Substitutions in a minibinder against a bacterial Pleckstrin homology domain-containing protein

The starting design is a 67-residue minibinder, two helices joined by a loop, whose first helix lies along the target, a bacterial Pleckstrin homology domain-containing protein. All structures and outcomes here are computed predictions, not measurements.

Target sequence: MADVIYDNKSQLEQVQSGLLEGETIIAVYDAIGVGTGFLGLTTRRIILQDKSFVGKKFAITSIPYSKVSSVSVVSNKSWAGQFFSSGEIAITVGQHVYEVEFRGSDKAHHAHNLILSLAS

Starting design: SRAERLRRIKADYLEQLVALYRRHVIIRRRNVEAGAKKPSPADEREYRRITRQIARLQRDYARAMAQ

The predicted pose of the binder on its target:
């Protein structure tokens, strides 16, 4: 598979199974922290998986890029931290804020810049 | 037209950016899956090289969009 960014093949496959006609995947980033699953970016939307539910339940939230008000990033600028430190983005949709944390501050910057490019 | 030119510039930028980001993720995944405490010197050099390429791409894109 040529240019799809992914951390975890199982998460990539989950996103693939729910694609709309003509929709393609750009990235599927593994998220860290209690209750988070992944951040998916497609040609049409942001897909957030939330695993905070009891048992095997999880939630999928789809956010069309046209609904994104802003995206911000907090990252570690240290070289030593690029692989093992965390980074975080915040996606504002109206009055809701979706916070996603990643292992690797570079992934937070990647996600931020991809969302900005796709939403503008 | 100008609008069509700018759309093409943005599409080319996004394609190149995704390709470079993918190279970053591959290096990260390789090192994490291997249980490495730190990346090899070769992987560190490659990662830094890609980071410089991203920075150049972003500067060139900003310049092109301002025209």
């Amino acid at each position: 598979m040529a240019d799809v960014i992914y951390d975890n093949k199982s998460q990539l496959e989950q996103v693939q199974s729910g694609l709309l006609e003509g929709e393609t995947i750009i990235a599927v980033y593994d998220a860290i922290g209690v209750g988070t699953g992944f951040l998916g970016l497609t040609t049409r939307r942001i897909i957030l998986q939330d695993k905070s539910f009891v048992g095997k339940k999880f939630a999928i939230t789809s956010i069309p890029y046209s609904k994104v008000s802003s995206v911000s990033v907090v990252s570690n600028k240290s070289w030593a931290g690029q692989f093992f430190s965390s980074g975080e983005i915040a996606i504002t949709v109206g009055q809701h804020v979706y916070e996603v944390e990643f292992r690797g501050s570079d992934k937070a910057h990647h996600a931020h810049n991809l969302i900005l490019s796709l939403a503008s | 037209s100008r609008a069509e030119r700018l759309r093409r510039i943005k599409a080319d930028y996004l394609e190149q950016l995704v390709a470079l980001y993918r190279r970053h993720v591959i290096i990260r995944r390789r090192n994490v899956e291997a249980g490495a405490k730190k990346p090899s010197p070769a992987d560190e050099r490659e990662y830094r090289r890609i980071t410089r390429q991203i920075a150049r791409l972003q500067r060139d894109y900003a310049r092109a969009m301002a025209q």

On the binder's first helix, Tyr21 and His24 meet the target helix bearing His110, Asn113 and Leu114, while Arg28 forms a salt bridge with target Asp106. Binder Val18, Arg22, Val25 and Arg29 follow the target's N-terminal loop. The binder's own loop and second helix reach target Phe83 and Trp79. Each variant changes the binder and is compared with the working design, the best sequence up to that point.

1. Q: Binder Tyr47, on the second helix, rests against target Trp79 and Phe83 and hydrogen-bonds to Asp106. Could p.Tyr47His cost the binder some of its grip? A: Yes, the predicted grip loosens greatly, and the starting design stays. No reliable bound arrangement emerges. Histidine may be too short to span both the aromatic patch and the carboxylate.

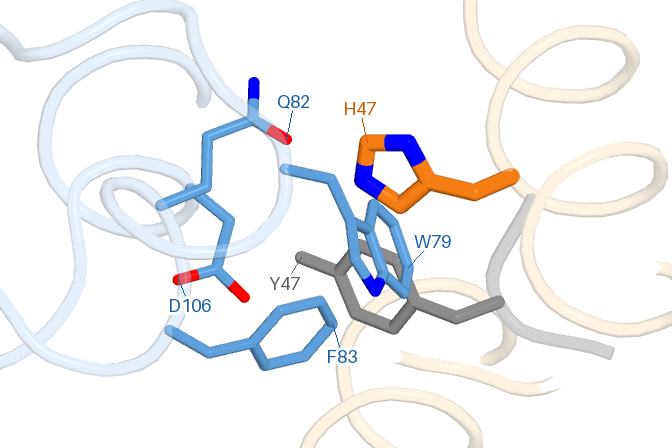
The p.Tyr47His site with target Trp79, Gln82, Phe83 and Asp106, showing the old side chain in gray, the new in orange and target residues in blue. Each close-up shows one of several predicted models, with close polar atoms joined by dashes; the discussion ignores those that don't recur across predictions.

2. Q: Binder Val25, on the first helix, leans on target Ile5. Does binding get worse or better with p.Val25Ser? A: Much better, by prediction, and this becomes the working design. Serine only grazes target Ile5 and Tyr6, but binder Arg22 now reaches target Val4, and binder Arg29 reaches target Asp7. Binder Lys10 loses its hydrogen bonds and Val18 leaves target Ile5. A smaller, polar side chain may let the helix settle more comfortably against the target loop.

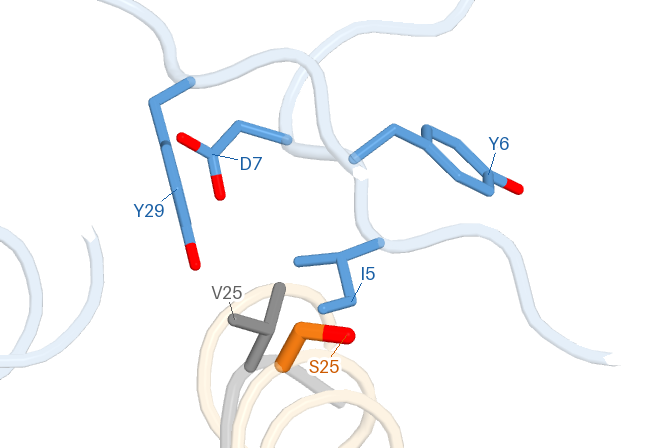
The p.Val25Ser site with target Ile5, Tyr6, Asp7 and Tyr29.

3. Q: Binder Val18 now sits against Ile26 on a target strand. What does p.Val18Ala do to recognition of the target? A: Predicted recognition suffers badly, so valine stays. Alanine hardly reaches target Ile26, and neighbouring contacts rearrange, with binder Tyr21 leaving target Leu114. Valine's two methyl groups probably fill a hydrophobic space that alanine leaves open.

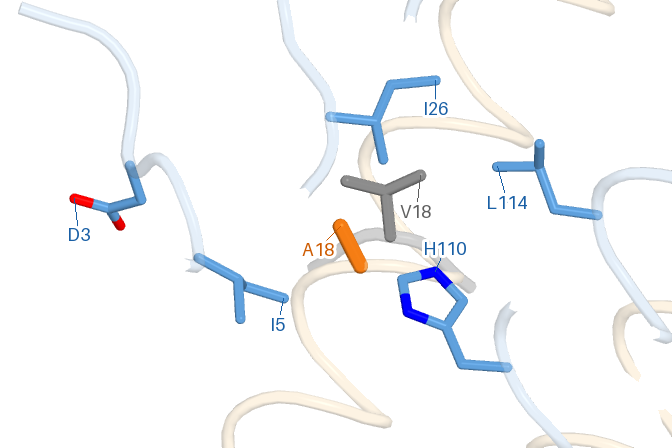
The p.Val18Ala site with target Ile5, Ile26, His110 and Leu114.

4. Q: Binder Val32, late in the first helix, touches target Phe83 and Arg103. How does p.Val32Arg compare with the working design? A: It probably matches it and is not kept. Arginine brushes target Asp7 and Asn8, while binder Arg29 loses contact with that aspartate. Valine's packing here appears dispensable.

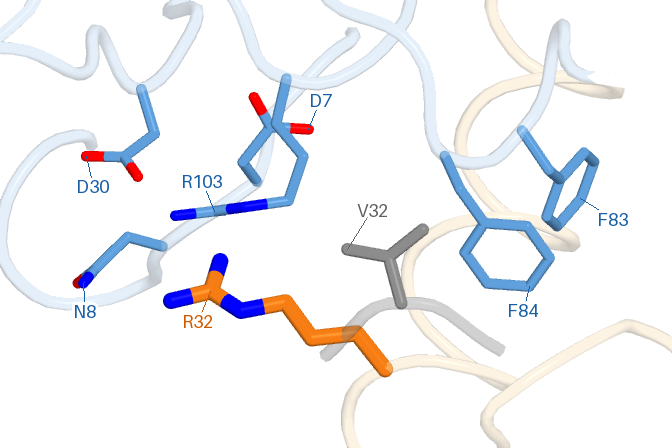
The p.Val32Arg site with target Asp7, Asn8, Phe83 and Arg103.

5. Q: Binder Leu14 touches target Leu118. Binder Tyr21 lies against target Ile5, His110 and Leu114 and hydrogen-bonds to Asn113. Binder Arg29 bonds to the backbone of target Tyr6 and touches Asp7. Could p.Leu14Met + p.Tyr21Thr + p.Arg29Trp loosen the grip? A: Yes, the modelled grip loosens sharply, and the set is dropped. The binder cannot be placed with confidence. Losing the tyrosine ring and two hydrogen-bonding partners is a plausible cause, but no single substitution can be blamed.

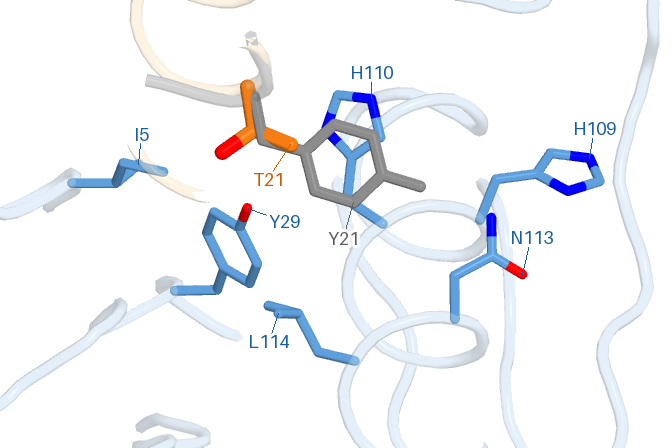
The p.Tyr21Thr site with target Ile5, His110, Asn113 and Leu114.

6. Q: Binder Arg48, on the second helix, has no lasting target contact in the working design. Is binding worse or better with p.Arg48Asn? A: Most likely neither, according to the prediction, and arginine stays. Asparagine only skims target Trp79, suggesting that this edge position accepts another polar residue.

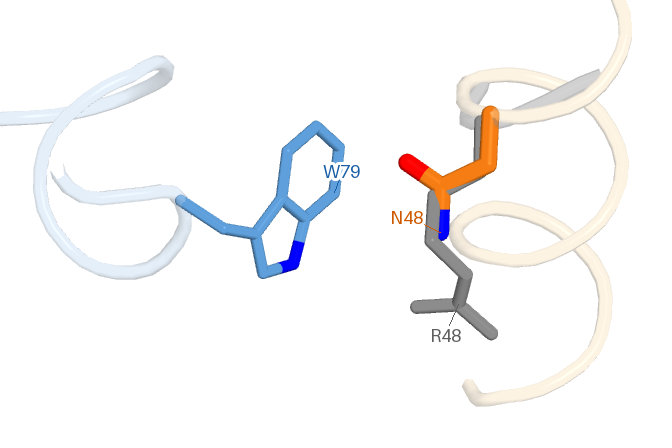
The p.Arg48Asn site with target Trp79.

7. Q: Binder Arg28 rests on target Phe83 and Lys107. Binder Glu33 touches target Asp7 and lies near Asp30, both of like charge, while binder Glu44 has no regular partner. How does p.Arg28Lys + p.Glu33Arg + p.Glu44Arg affect recognition? A: Computed recognition suffers greatly, and none is kept. Binder Lys28 gains a salt bridge to target Asp106 and a bond to the Arg103 backbone, but sits near the positive Lys107. Neither new arginine makes a firm contact. Repulsion may contribute, though the three effects cannot be separated.

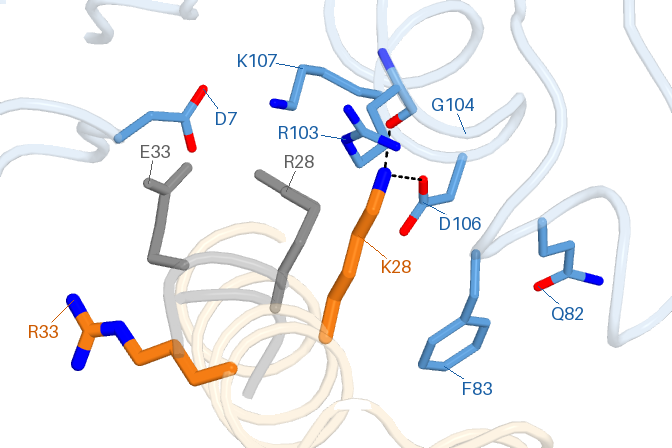
The p.Arg28Lys + p.Glu33Arg sites with target Asp7, Phe83, Arg103, Asp106 and Lys107.

8. Q: Binder Val18 contacts target Ile26. How does p.Val18His fare against the working design? A: It probably underperforms it, so valine remains. Histidine trades that contact for packing on target Ile5 and a hydrogen bond to the Asp3 backbone. As with alanine, binder Tyr21 leaves target Leu114. A compact, branched hydrophobic residue seems to fit better than a smaller or a larger, more polar one.

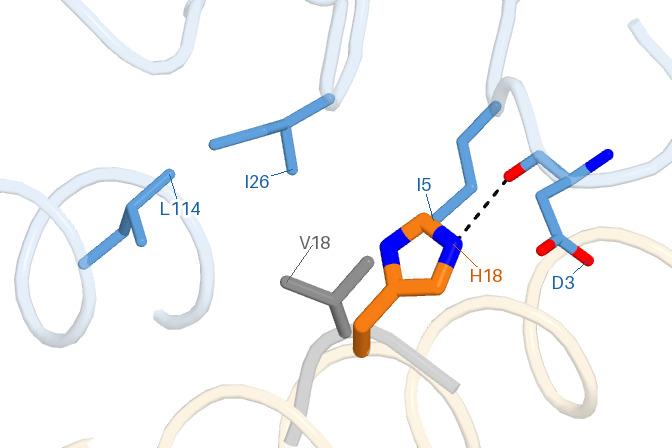
The p.Val18His site with target Asp3, Ile5, Ile26 and Leu114.

9. Q: Binder Tyr13 grazes target Ser117, binder Arg28 meets target Phe83 and Lys107, and Pro39 in the binder's loop also rests on that phenylalanine. Could p.Tyr13Gly + p.Arg28Glu + p.Pro39Ser cost some grip? A: Yes, the expected grip is far looser, and the working design stands. Binder Glu28 forms a salt bridge with target Lys107, but positions 28 and 39 both let go of target Phe83. That loss may matter, and glycine may destabilise the helix, but neither effect is isolated.

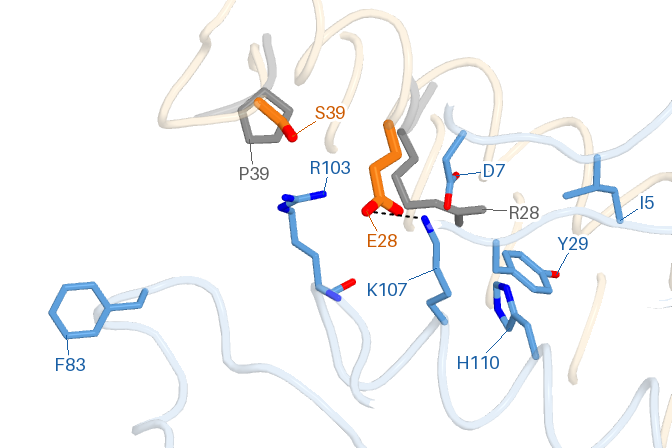
The p.Arg28Glu + p.Pro39Ser sites with target Asp7, Phe83, Arg103 and Lys107.

10. Q: Binder Tyr21 nestles among target Ile5, His110 and Leu114 and bonds to Asn113. Does binding get worse or better with p.Tyr21Trp? A: Far worse, as modelled, so tyrosine stays. Tryptophan adds contacts with target Ile26, Ala27 and Leu41 but lacks the Asn113 bond. The binder shifts, and its Arg29 loses the bond to target Tyr6. The larger ring probably finds room at the expense of the surrounding interface.

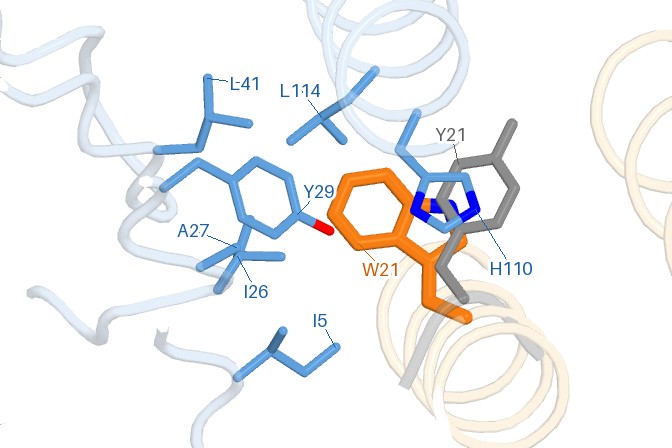
The p.Tyr21Trp site with target Ile5, Ile26, Ala27, Leu41, His110 and Leu114.

11. Q: Binder Asp43, on the second helix, makes no persistent target contact. What is the effect of p.Asp43Asn on recognition? A: Predicted recognition looks essentially the same, and the substitution is not carried forward. Asparagine also finds no partner, although binder Tyr47 loses its contact with target Phe83. The charge here seems to matter little.

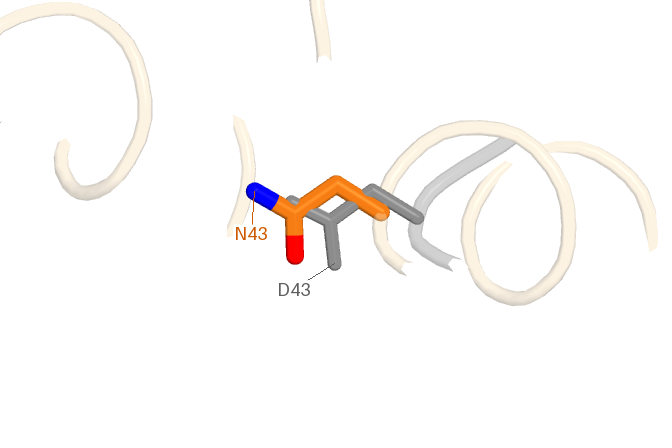
The p.Asp43Asn site, with no target residue near enough to draw.

12. Q: Binder Tyr21 combines packing on target Ile5, His110 and Leu114 with a bond to Asn113. How does p.Tyr21His compare with the working design? A: It probably falls far short and is set aside. Histidine keeps target His110 and Leu114 but loses Ile5 and the Asn113 bond. An aromatic ring alone appears insufficient without tyrosine's reach and hydroxyl.

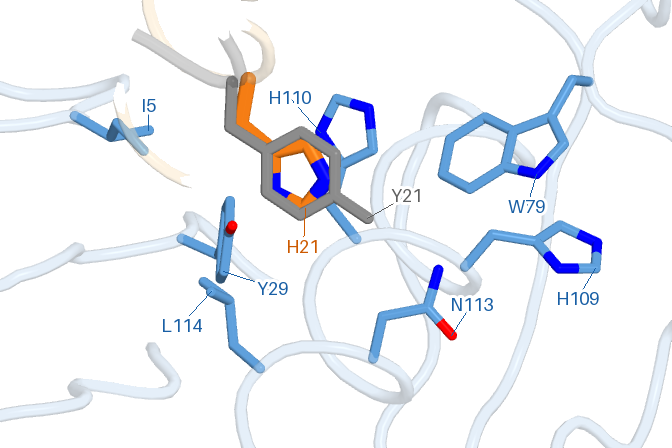
The p.Tyr21His site with target Ile5, His110, Asn113 and Leu114.

13. Q: In the working design, binder His24 lies against target His110 without a hydrogen bond. Could p.His24Gln cost the binder some of its grip? A: No, the predicted grip tightens, and Gln24 joins Ser25 in the working design. Glutamine keeps the packing and adds a hydrogen bond to target His110. Its flexible side chain probably finds a bonding geometry more easily than the rigid ring does.

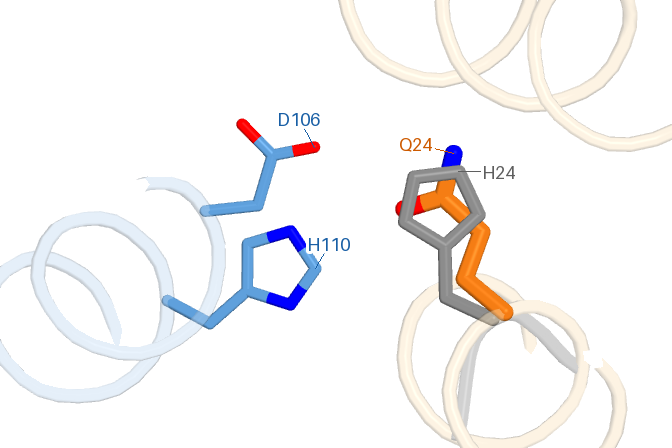
The p.His24Gln site with target Asp106 and His110.

14. Q: Binder Asn31 touches target Phe83, Lys37 in the binder's loop brushes target Phe84, and binder Glu44 has no settled contact. Is binding worse or better with p.Asn31Leu + p.Lys37Leu + p.Glu44Ala? A: Better, by prediction, and all three enter the working design. Binder Leu31 covers both target Phe83 and Phe84, while contacts at positions 37 and 44 are unchanged. Binder Tyr21 adds packing on target Asn113, and binder Tyr47 leaves target Gln82. Leucine plausibly suits the two nonpolar rings, but the gain belongs to the whole set.

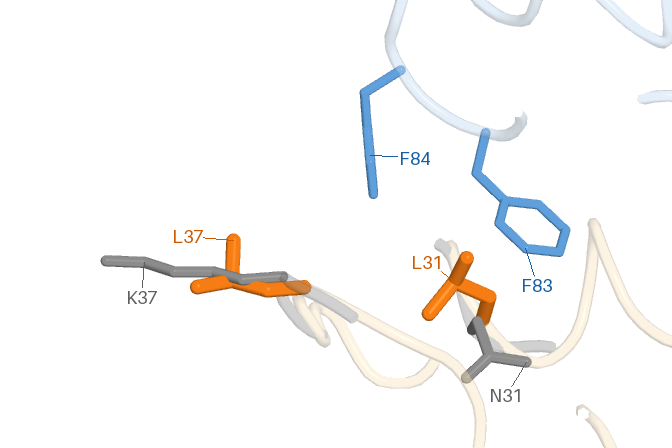
The p.Asn31Leu + p.Lys37Leu sites with target Phe83 and Phe84.

15. Q: Binder Arg48 still lacks a stable target contact. What does p.Arg48Ile do to recognition? A: Modelled recognition suffers severely, so arginine remains. Isoleucine settles on target Trp79, while binder Arg28 abandons a salt bridge with target Asp7 for Phe83, Arg103 and Asp106. Binder Arg29 loses packing on target Tyr6 and Asp7. Since asparagine was tolerated earlier, a hydrophobic contact here may draw the binder away from the target's N-terminal loop.

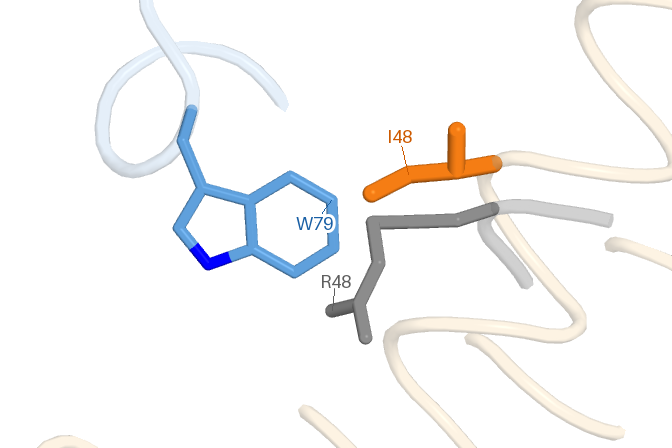
The p.Arg48Ile site with target Trp79.

16. Q: Binder Tyr21 now presses on target His110, Asn113 and Leu114, retaining its hydrogen bond. How does p.Tyr21Met measure up to the working design? A: It probably underperforms by a wide margin and is dropped. Methionine touches only target Ile5, the binder shifts, and its Arg28 and Arg29 lose their bonds to target Asp7 and Tyr6. A flexible chain without ring or hydroxyl seems unable to hold the helix in place.

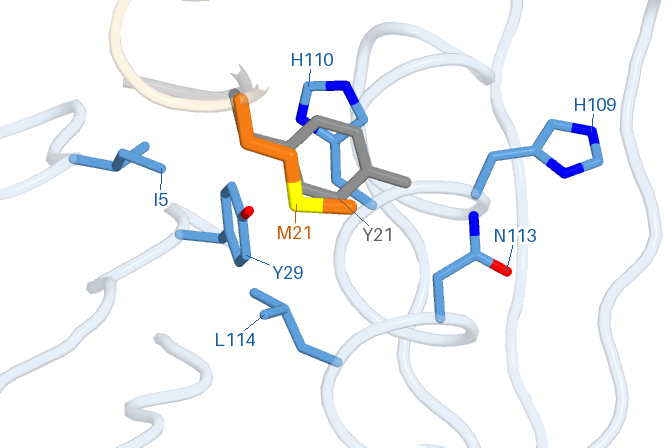
The p.Tyr21Met site with target Ile5, His110, Asn113 and Leu114.

17. Q: Binder Arg29 runs along target Tyr6 and Asp7, hydrogen-bonding to the Tyr6 backbone. Could p.Arg29Tyr loosen the grip? A: Yes, the computed grip is much weaker, and arginine stays. Tyrosine scarcely reaches target Asp7, the backbone bond disappears, and binder Arg28 loses its salt bridge. Arginine's length and positive, hydrogen-donating tip probably suit this acidic loop better than a stiff ring.

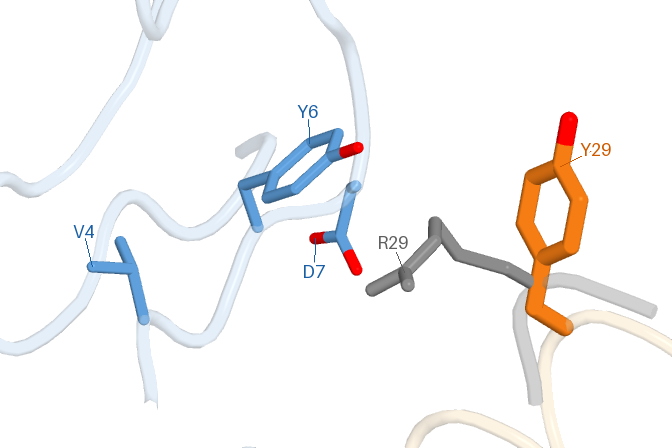
The p.Arg29Tyr site with target Val4, Tyr6 and Asp7.

The best design overall carries p.His24Gln + p.Val25Ser + p.Asn31Leu + p.Lys37Leu + p.Glu44Ala. It ranks far above the start, and its interface is predicted with confidence.

Final design: SRAERLRRIKADYLEQLVALYRRQSIIRRRLVEAGALKPSPADAREYRRITRQIARLQRDYARAMAQ

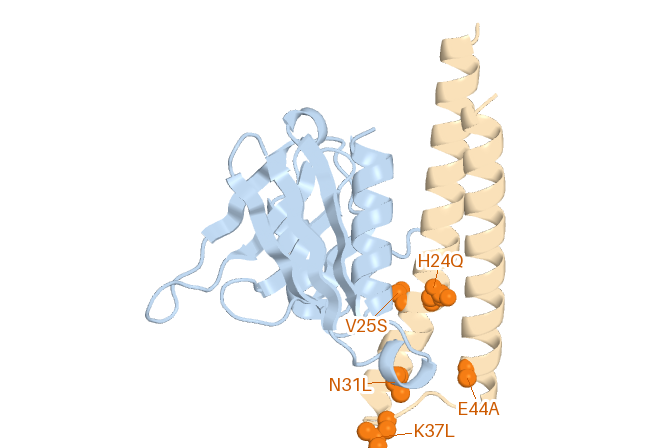
The whole final complex, with the target pale blue, the binder pale orange and side chains that differ from the start as orange spheres.

Against this target, the predictions favor a helix anchored by binder Tyr21, which packs on target His110 and Leu114 and bonds to Asn113. Tryptophan, histidine and methionine all do far worse there. Nearby, they favor a compact hydrophobic Val18 against target Ile26, a hydrogen-bonding Gln24 against target His110, and a small, polar Ser25 beside the target's N-terminal loop. Binder Arg29 holds that loop's backbone. Binder Arg28 pairs with target Asp7, though it is changed only in combinations.

Around target Phe83 and Phe84, the favored design offers nonpolar surface from Leu31 and Pro39, neither tested alone, while binder Tyr47 supplies both a ring and a bond to target Asp106. Binder positions 32, 43 and 48 each tolerate a polar replacement. The predictions argue against replacing either interface tyrosine or Arg29, shrinking position 18 or making it bulky and polar, and putting isoleucine at 48, where a new contact comes with the loss of established ones.